# Side-chain requirements of a nanobody designed against acylphosphatase

The target is an acylphosphatase from the Parcubacteria group.

Target sequence: MIKRVTLKISGLVQGVGYRYLAQREAKKRGFVGYIKNLADGSVELVAEGEEKNLKDFIQWCYNGVGPAQVQKIEENWSEATGNFDDFVIR

Starting nanobody, numbered sequentially along the chain: ELQLVESGGGLVQAGGSLTVSCAASGSISSIDYLGWSRQAPGKERELVAEIIDGSLIDYADTVKGRFTISRDNAKNTLYLQMNSLKPEDTAMYYCAAISVDPLTGGVSNYWGQGTQVTVSG

Folding the sequences together gives this model.
Amino acid sequence: MIKRVTLKISGLVQGVGYRYLAQREAKKRGFVGYIKNLADGSVELVAEGEEKNLKDFIQWCYNGVGPAQVQKIEENWSEATGNFDDFVIR
Amino acid sequence: ELQLVESGGGLVQAGGSLTVSCAASGSISSIDYLGWSRQAPGKERELVAEIIDGSLIDYADTVKGRFTISRDNAKNTLYLQMNSLKPEDTAMYYCAAISVDPLTGGVSNYWGQGTQVTVSG
Repeated sequence: MIKRVTLKISGLVQGVGYRYLAQREAKKRGFVGYIKNLADGSVELVAEGEEKNLKDFIQWCYNGVGPAQVQKIEENWSEATGNFDDFVIR
Repeated sequence: ELQLVESGGGLVQAGGSLTVSCAASGSISSIDYLGWSRQAPGKERELVAEIIDGSLIDYADTVKGRFTISRDNAKNTLYLQMNSLKPEDTAMYYCAAISVDPLTGGVSNYWGQGTQVTVSG
């Protein structure tokens, strides 16, 4: 089932290449959506794709890559809109 | 094996300008991520400016319009030009580089030791 997930990713996640690395991984897994920095130092990630695959991707986001240190990910699940055609950094 | 060394920090009066530099021991022309962050006493480290995938440039809201990130690939050096400095810009400034091996996907990260910028009011 195609779903949308909105993640708020907290921790040492800005200024560490997180958006770039997550974009690469999301594209590799076939997701569409976006990732952006929030003013409070967290990262917002919106992805649409198969629910099971999104759950695996969230585990990847937690385990981090590079110098990122993720403390918490807040998940909000919803129906996919189909309004994305790529995974972009905003 | 990339080594990063920041320099150019110092004491400057509010309203003044300063450029800090980050010299790399190897090529930066193909580096996937280059960036500046800072840490003030008693605060967490925060993003200042970054170059993503060689072309996407982004700034923290607190420095937008005052700071400029740039690089000189011939000198393997990343720069941060800081104008209209304020006391709240006082911090240790760090550069970072991240590369991704295109064959393996392996991620390498590099940090400098920092350079102190102190803005007196």

All structures and binding effects described here are predicted by computation, and none is measured in the laboratory.

## 1. I52F

The first step, I52F, places an aromatic ring in CDR2, where isoleucine rests against target Y20 and I89. In this variant, the binder's predicted hold on the target is weaker, so the starting design remains the baseline. F52 keeps both partners, but binder Y33 loses its hydrogen bond to the backbone of target G15. The bulkier ring may shift its neighbours.

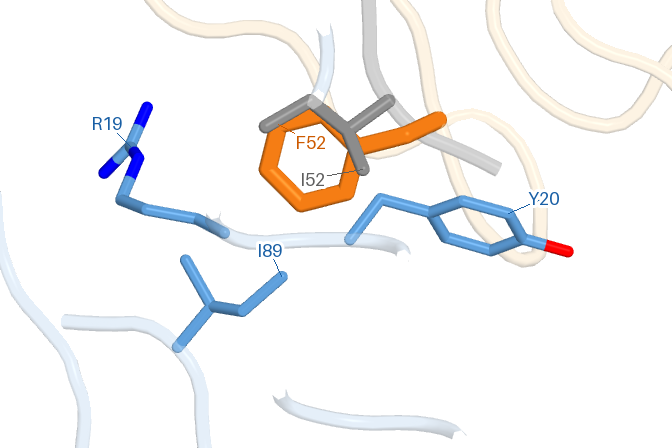
I52F beside target R19, Y20 and I89, with the old side chain in gray, the new one in orange and target residues in blue. The close-ups each come from a single predicted structure, whose polar contacts are dashed; the text counts only contacts that most of the models share.

## 2. I98V

I98V shortens a CDR3 side chain that touches target V16 and P67. Relative to the baseline, the mutation raises predicted affinity, and it is carried forward. V98 retains P67 and exchanges V16 for target L21, suggesting that a compact nonpolar group fits more comfortably beside this helix.

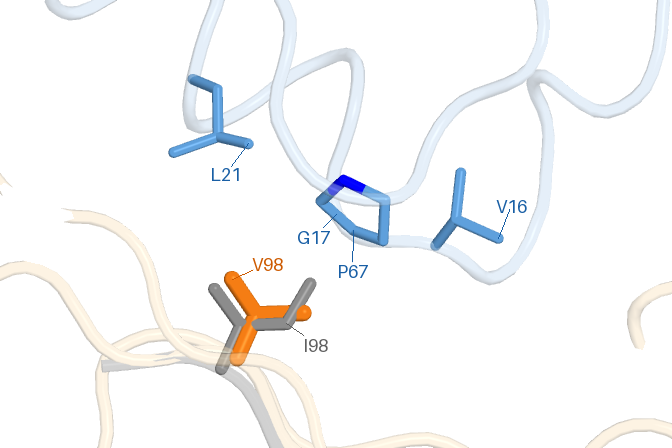
I98V with target V16, G17, L21 and P67.

## 3. V100Y

V100Y enlarges a CDR3 residue that lies against target R24. The resulting design is predicted to bind about as tightly as the baseline, and valine stays. Y100 touches target Y20, L21, R24 and E25, with a hydrogen bond to E25 and another from its backbone to Y20. These added contacts do not explain the unchanged outcome.

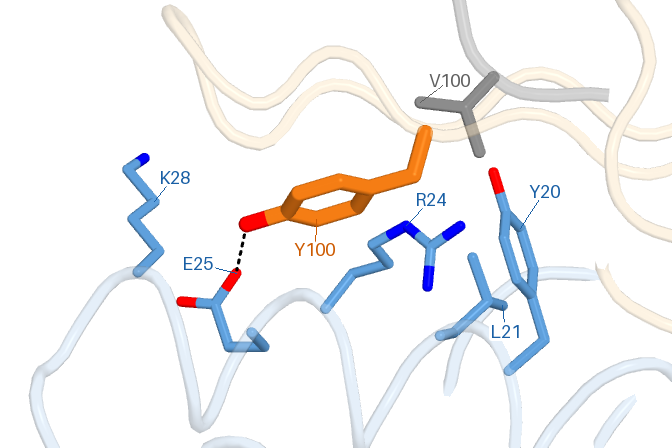
V100Y with target Y20, L21, R24, E25 and K28.

## 4. N109V

N109V replaces a polar CDR3 residue, in contact with target P67, with a branched nonpolar one. The change hurts predicted binding and is dropped. V109 keeps P67 and adds target G66, while binder W111 also reaches P67. The contacts offer no clear reason for the loss, although valine may suit the local backbone less well than asparagine.

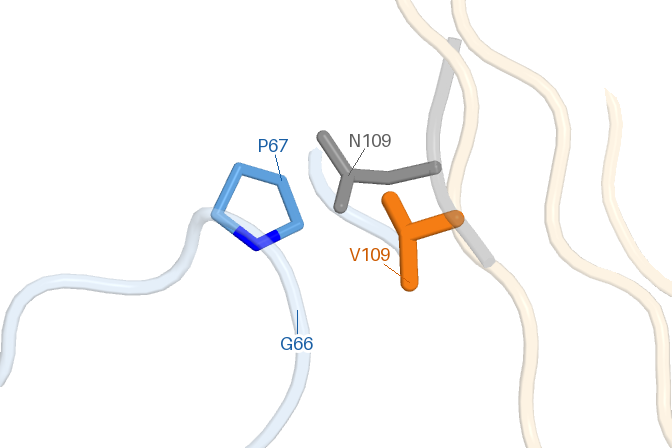
N109V beside target G66 and P67.

## 5. D58L

D58L removes a CDR2 carboxylate that forms a salt bridge with target R19. Applied to this binder, it is predicted to be strongly detrimental, and aspartate is retained. Leucine only grazes target R19 and I89, and binder I52 and L56 lose contact with I89. The likely cause is the missing charge pair, which a hydrocarbon side chain cannot replace.

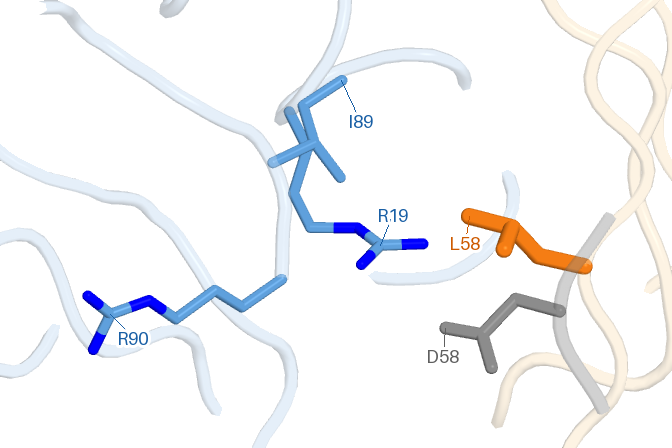
D58L with target R19, I89 and R90.

## 6. D32G

D32G removes a CDR1 side chain that lies against target Y20 and hydrogen-bonds to it. In this variant the modelled hold on the target is stronger, and D32G joins I98V in the baseline. Glycine itself hardly reaches Y20, but binder Y33, V98 and V100 all gain contact with it. Clearing this space probably lets them close around the ring, which appears to be worth more than the lost hydrogen bond.

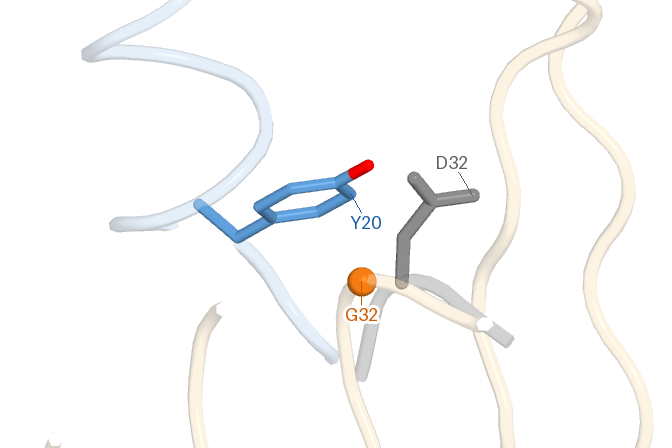
D32G beside target Y20.

## 7. V98F

V98F introduces a large ring where the binder's valine now touches target Y20 and L21. Against the baseline, it sharply lowers predicted affinity and is discarded. F98 contacts target V16, G17 and P67 instead, while binder Y33 loses its hydrogen bond to target G15 and its packing against G15 and V16. The phenyl group seems to crowd Y33 away from this loop.

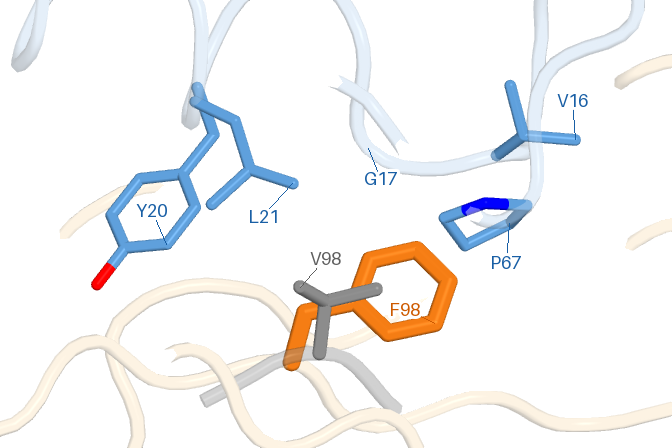
V98F with target V16, G17, Y20, L21 and P67.

## 8. Y33S

Y33S truncates the CDR1 tyrosine that spans target G15, V16, G17 and Y20 and hydrogen-bonds to the G15 backbone. The resulting design is predicted to bind far more loosely than the baseline, so tyrosine stays. S33 touches only Y20. Serine also has a hydroxyl, but presumably lacks both the reach to deliver it and the flat surface to cover a glycine-rich loop.

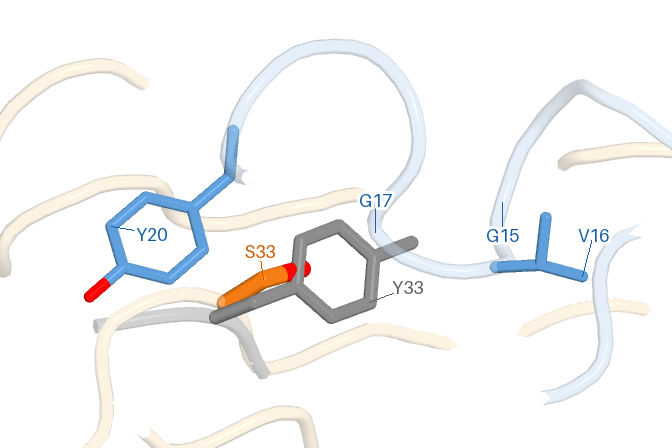
Y33S with target G15, V16, G17 and Y20.

## 9. V98N

V98N puts an amide in place of the binder valine that meets target Y20 and L21. The change hurts computed binding and is not kept. N98 touches the same residues, while binder D53 trades contact with Y20 for a salt bridge to target R24. The probable cost is stripping water from a polar group without giving it a hydrogen bond to the target.

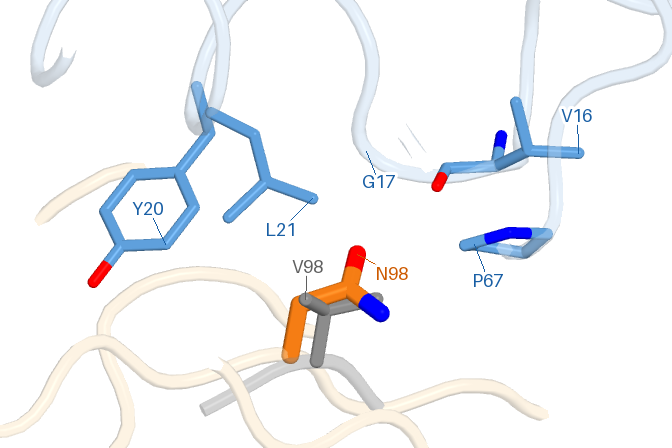
V98N with target V16, G17, Y20, L21 and P67.

## 10. E50R

E50R reverses the charge of a CDR2 residue that forms a salt bridge with target R19. The mutation is predicted to be highly detrimental to binding, and glutamate remains. The variant cannot be placed reliably on the target, so its contacts are unknown. Replacing an attraction with repulsion between two arginines is a plausible explanation.

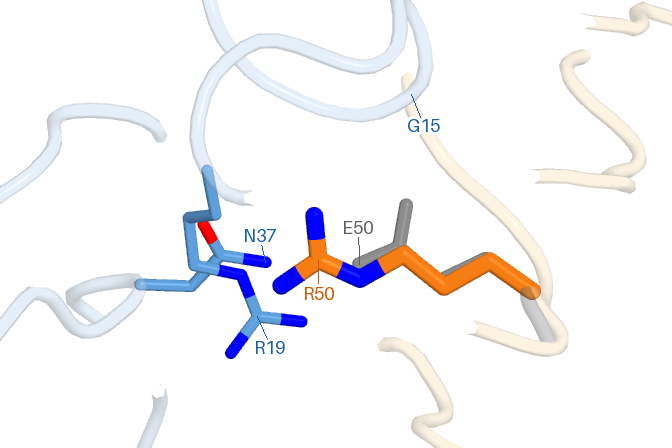
E50R laid onto the earlier design's pose, with target G15, R19 and N37.

## 11. V98D

V98D brings a negative charge to the binder position facing target Y20 and L21. In this variant the predicted hold is weaker, and the baseline keeps valine. D98 preserves both contacts, and gains elsewhere include a hydrogen bond from the backbone of binder V100 to target Y20. As with asparagine, the penalty probably comes from pressing a polar group against a largely nonpolar surface.

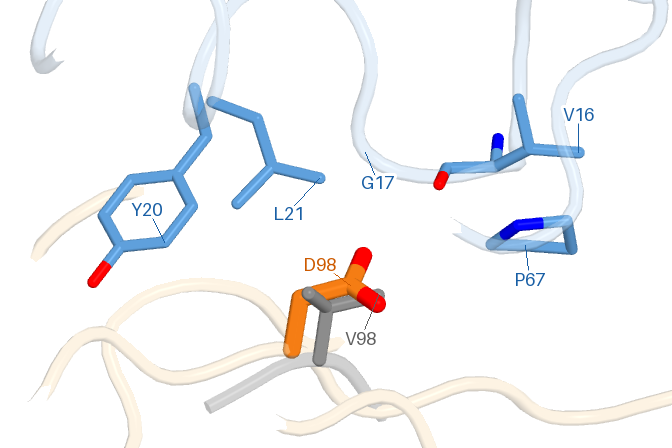
V98D with target V16, G17, Y20, L21 and P67.

## 12. I52Q

I52Q substitutes a flexible polar side chain for the binder isoleucine touching target Y20 and I89. Compared with the baseline, it greatly lowers predicted affinity and is set aside. Q52 stays against Y20 and hydrogen-bonds to its backbone, but loses I89. Taken with I52F, this suggests that the site needs a moderately sized hydrophobic group that reaches both residues.

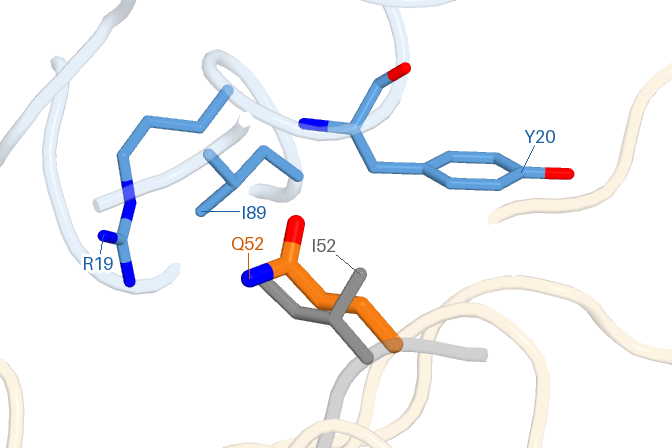
I52Q beside target R19, Y20 and I89.

## 13. V107I

V107I adds a carbon to a CDR3 side chain resting on target L21. The resulting design is expected to bind about as tightly as the baseline, which stays as it is. I107 still contacts only L21, so the extra carbon apparently neither finds useful surface nor gets in the way.

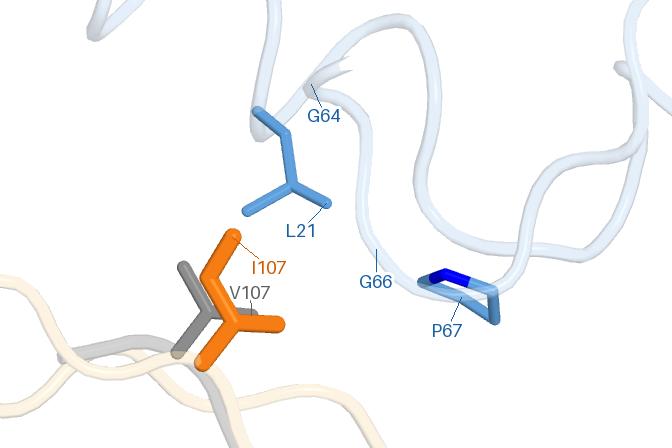
V107I with target L21, G64, G66 and P67.

## 14. A96S

A96S adds a hydroxyl at the base of CDR3, where alanine only brushes target G15. The change helps predicted binding and enters the baseline alongside D32G and I98V. Serine is just as marginal a partner for G15. Elsewhere, binder I52 gains contact with target R19, and binder W111 loses target V16. The effect may be indirect, since the contacts do not account for it.

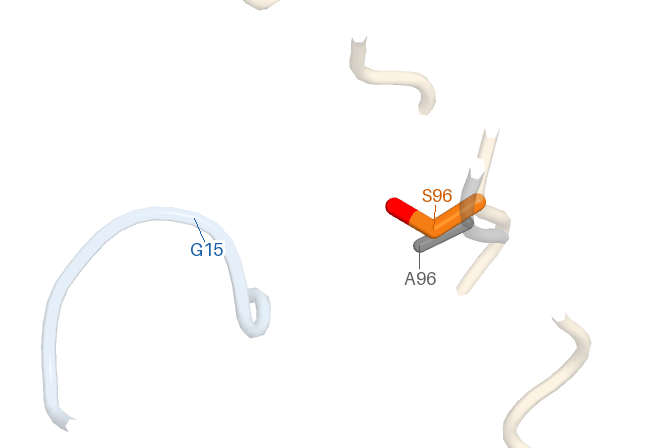
A96S beside target G15.

## 15. Y33R

Y33R puts a long, charged side chain in place of the binder tyrosine that covers target G15, V16, G17 and Y20 and hydrogen-bonds to G15. It is predicted to be severely detrimental and is rejected. No dependable arrangement of the complex emerges. As with serine, losing the ring is a likely cause, and a positive charge near target R19 may add to the cost.

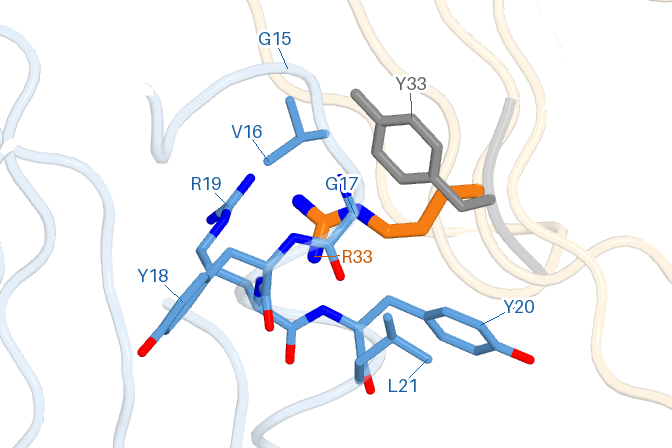
Y33R laid onto the earlier design's pose, with target residues G15 through L21.

## 16. V100Y

V100Y now comes on a baseline that includes D32G and A96S, where the binder's valine touches target Y20 and R24. The variant's predicted hold is essentially unchanged, so valine stays. Y100 adds target L21 and a hydrogen bond from its backbone to Y20, while binder D53 leaves Y20 to pair with R24. In both backgrounds, the gains may be offset by the cost of accommodating the ring.

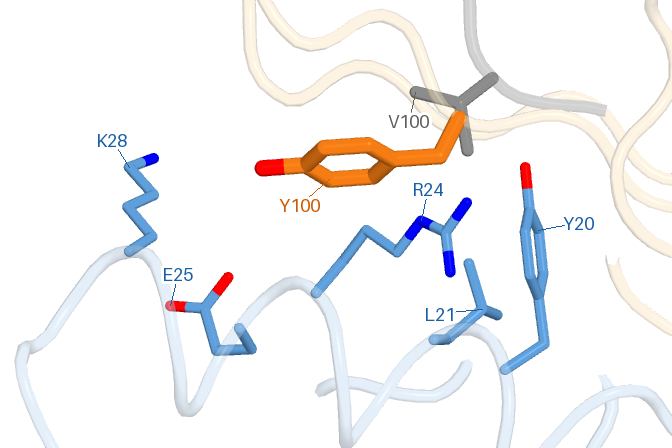
V100Y with target Y20, L21, R24, E25 and K28.

## 17. G32R

G32R places arginine at the CDR1 position where glycine scarcely meets target Y20. Relative to the baseline, it lowers predicted affinity steeply, and glycine is retained. R32 lies against Y20, but binder Y33 loses that contact and binder I52 loses target R19. Like the original aspartate, arginine seems to obstruct better packing by its neighbours, and its charge may be unwelcome beside a helix bearing target R19 and R24.

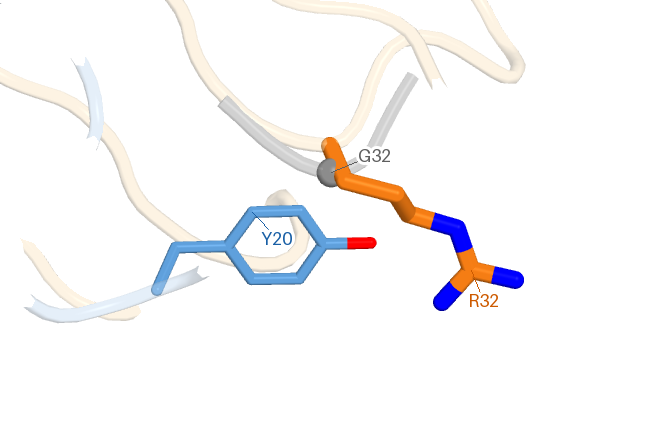
G32R beside target Y20.

## 18. D58L

D58L is applied to the current baseline, in which binder D58 still forms its salt bridge with target R19. The resulting design is predicted to be a looser binder and is not kept, although the penalty is smaller than in step 5. L58 again makes only glancing contact with target R19 and I89, and this time binder Y33 detaches from target G15 and V16. The missing salt bridge, common to both backgrounds, remains the likeliest cause.

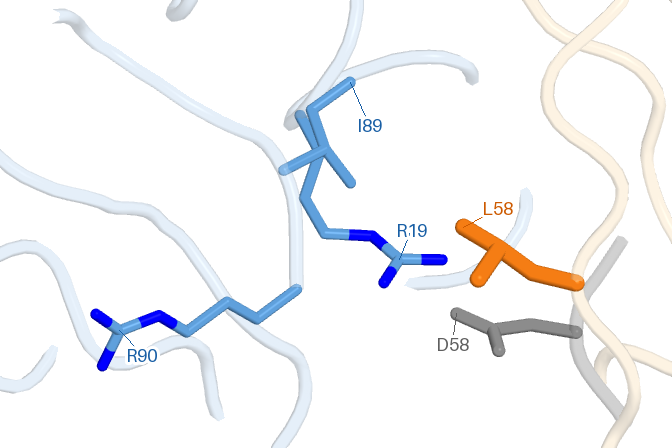
D58L with target R19, I89 and R90.

## The resulting design

The best design overall is D32G/A96S/I98V. It is predicted to bind far better than the starting nanobody, and its interface is modelled with confidence.

Final sequence: ELQLVESGGGLVQAGGSLTVSCAASGSISSIGYLGWSRQAPGKERELVAEIIDGSLIDYADTVKGRFTISRDNAKNTLYLQMNSLKPEDTAMYYCSAVSVDPLTGGVSNYWGQGTQVTVSG

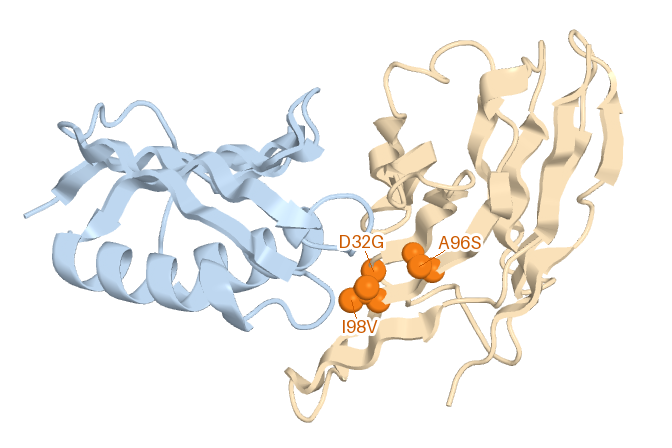
The whole final complex, with the target in pale blue, the binder in pale orange and the side chains that differ from the start as orange spheres.

## What the target asks of a binder

The predictions favor acidic residues at binder positions 50 and 58, both paired with target R19, with E50 also hydrogen-bonded to target N37. They favor tyrosine at position 33, lying across target G15 to G17 and bonded to the G15 backbone. Charge reversal at 50, leucine at 58, and serine or arginine at 33 are all disfavored.

Around target Y20 and L21, the predictions favor compact hydrophobic side chains with room to settle: isoleucine at binder position 52 and valine at 98, with glycine at 32 leaving space. Phenylalanine and polar residues are best avoided at 52 and 98, as are aspartate and arginine at 32. Serine is preferred to alanine at 96, for reasons that remain unclear.

Elsewhere in CDR3, valine suffices at 100 and 107, and asparagine is preferred to valine at 109, against target P67. Binder L47, D53 and L56 also touch the target, but their preferences are untested. Overall, added contacts alone do not improve predicted binding, and the favored designs keep both salt bridges to target R19 while leaving binder Y33 undisturbed on the target's glycine-rich loop.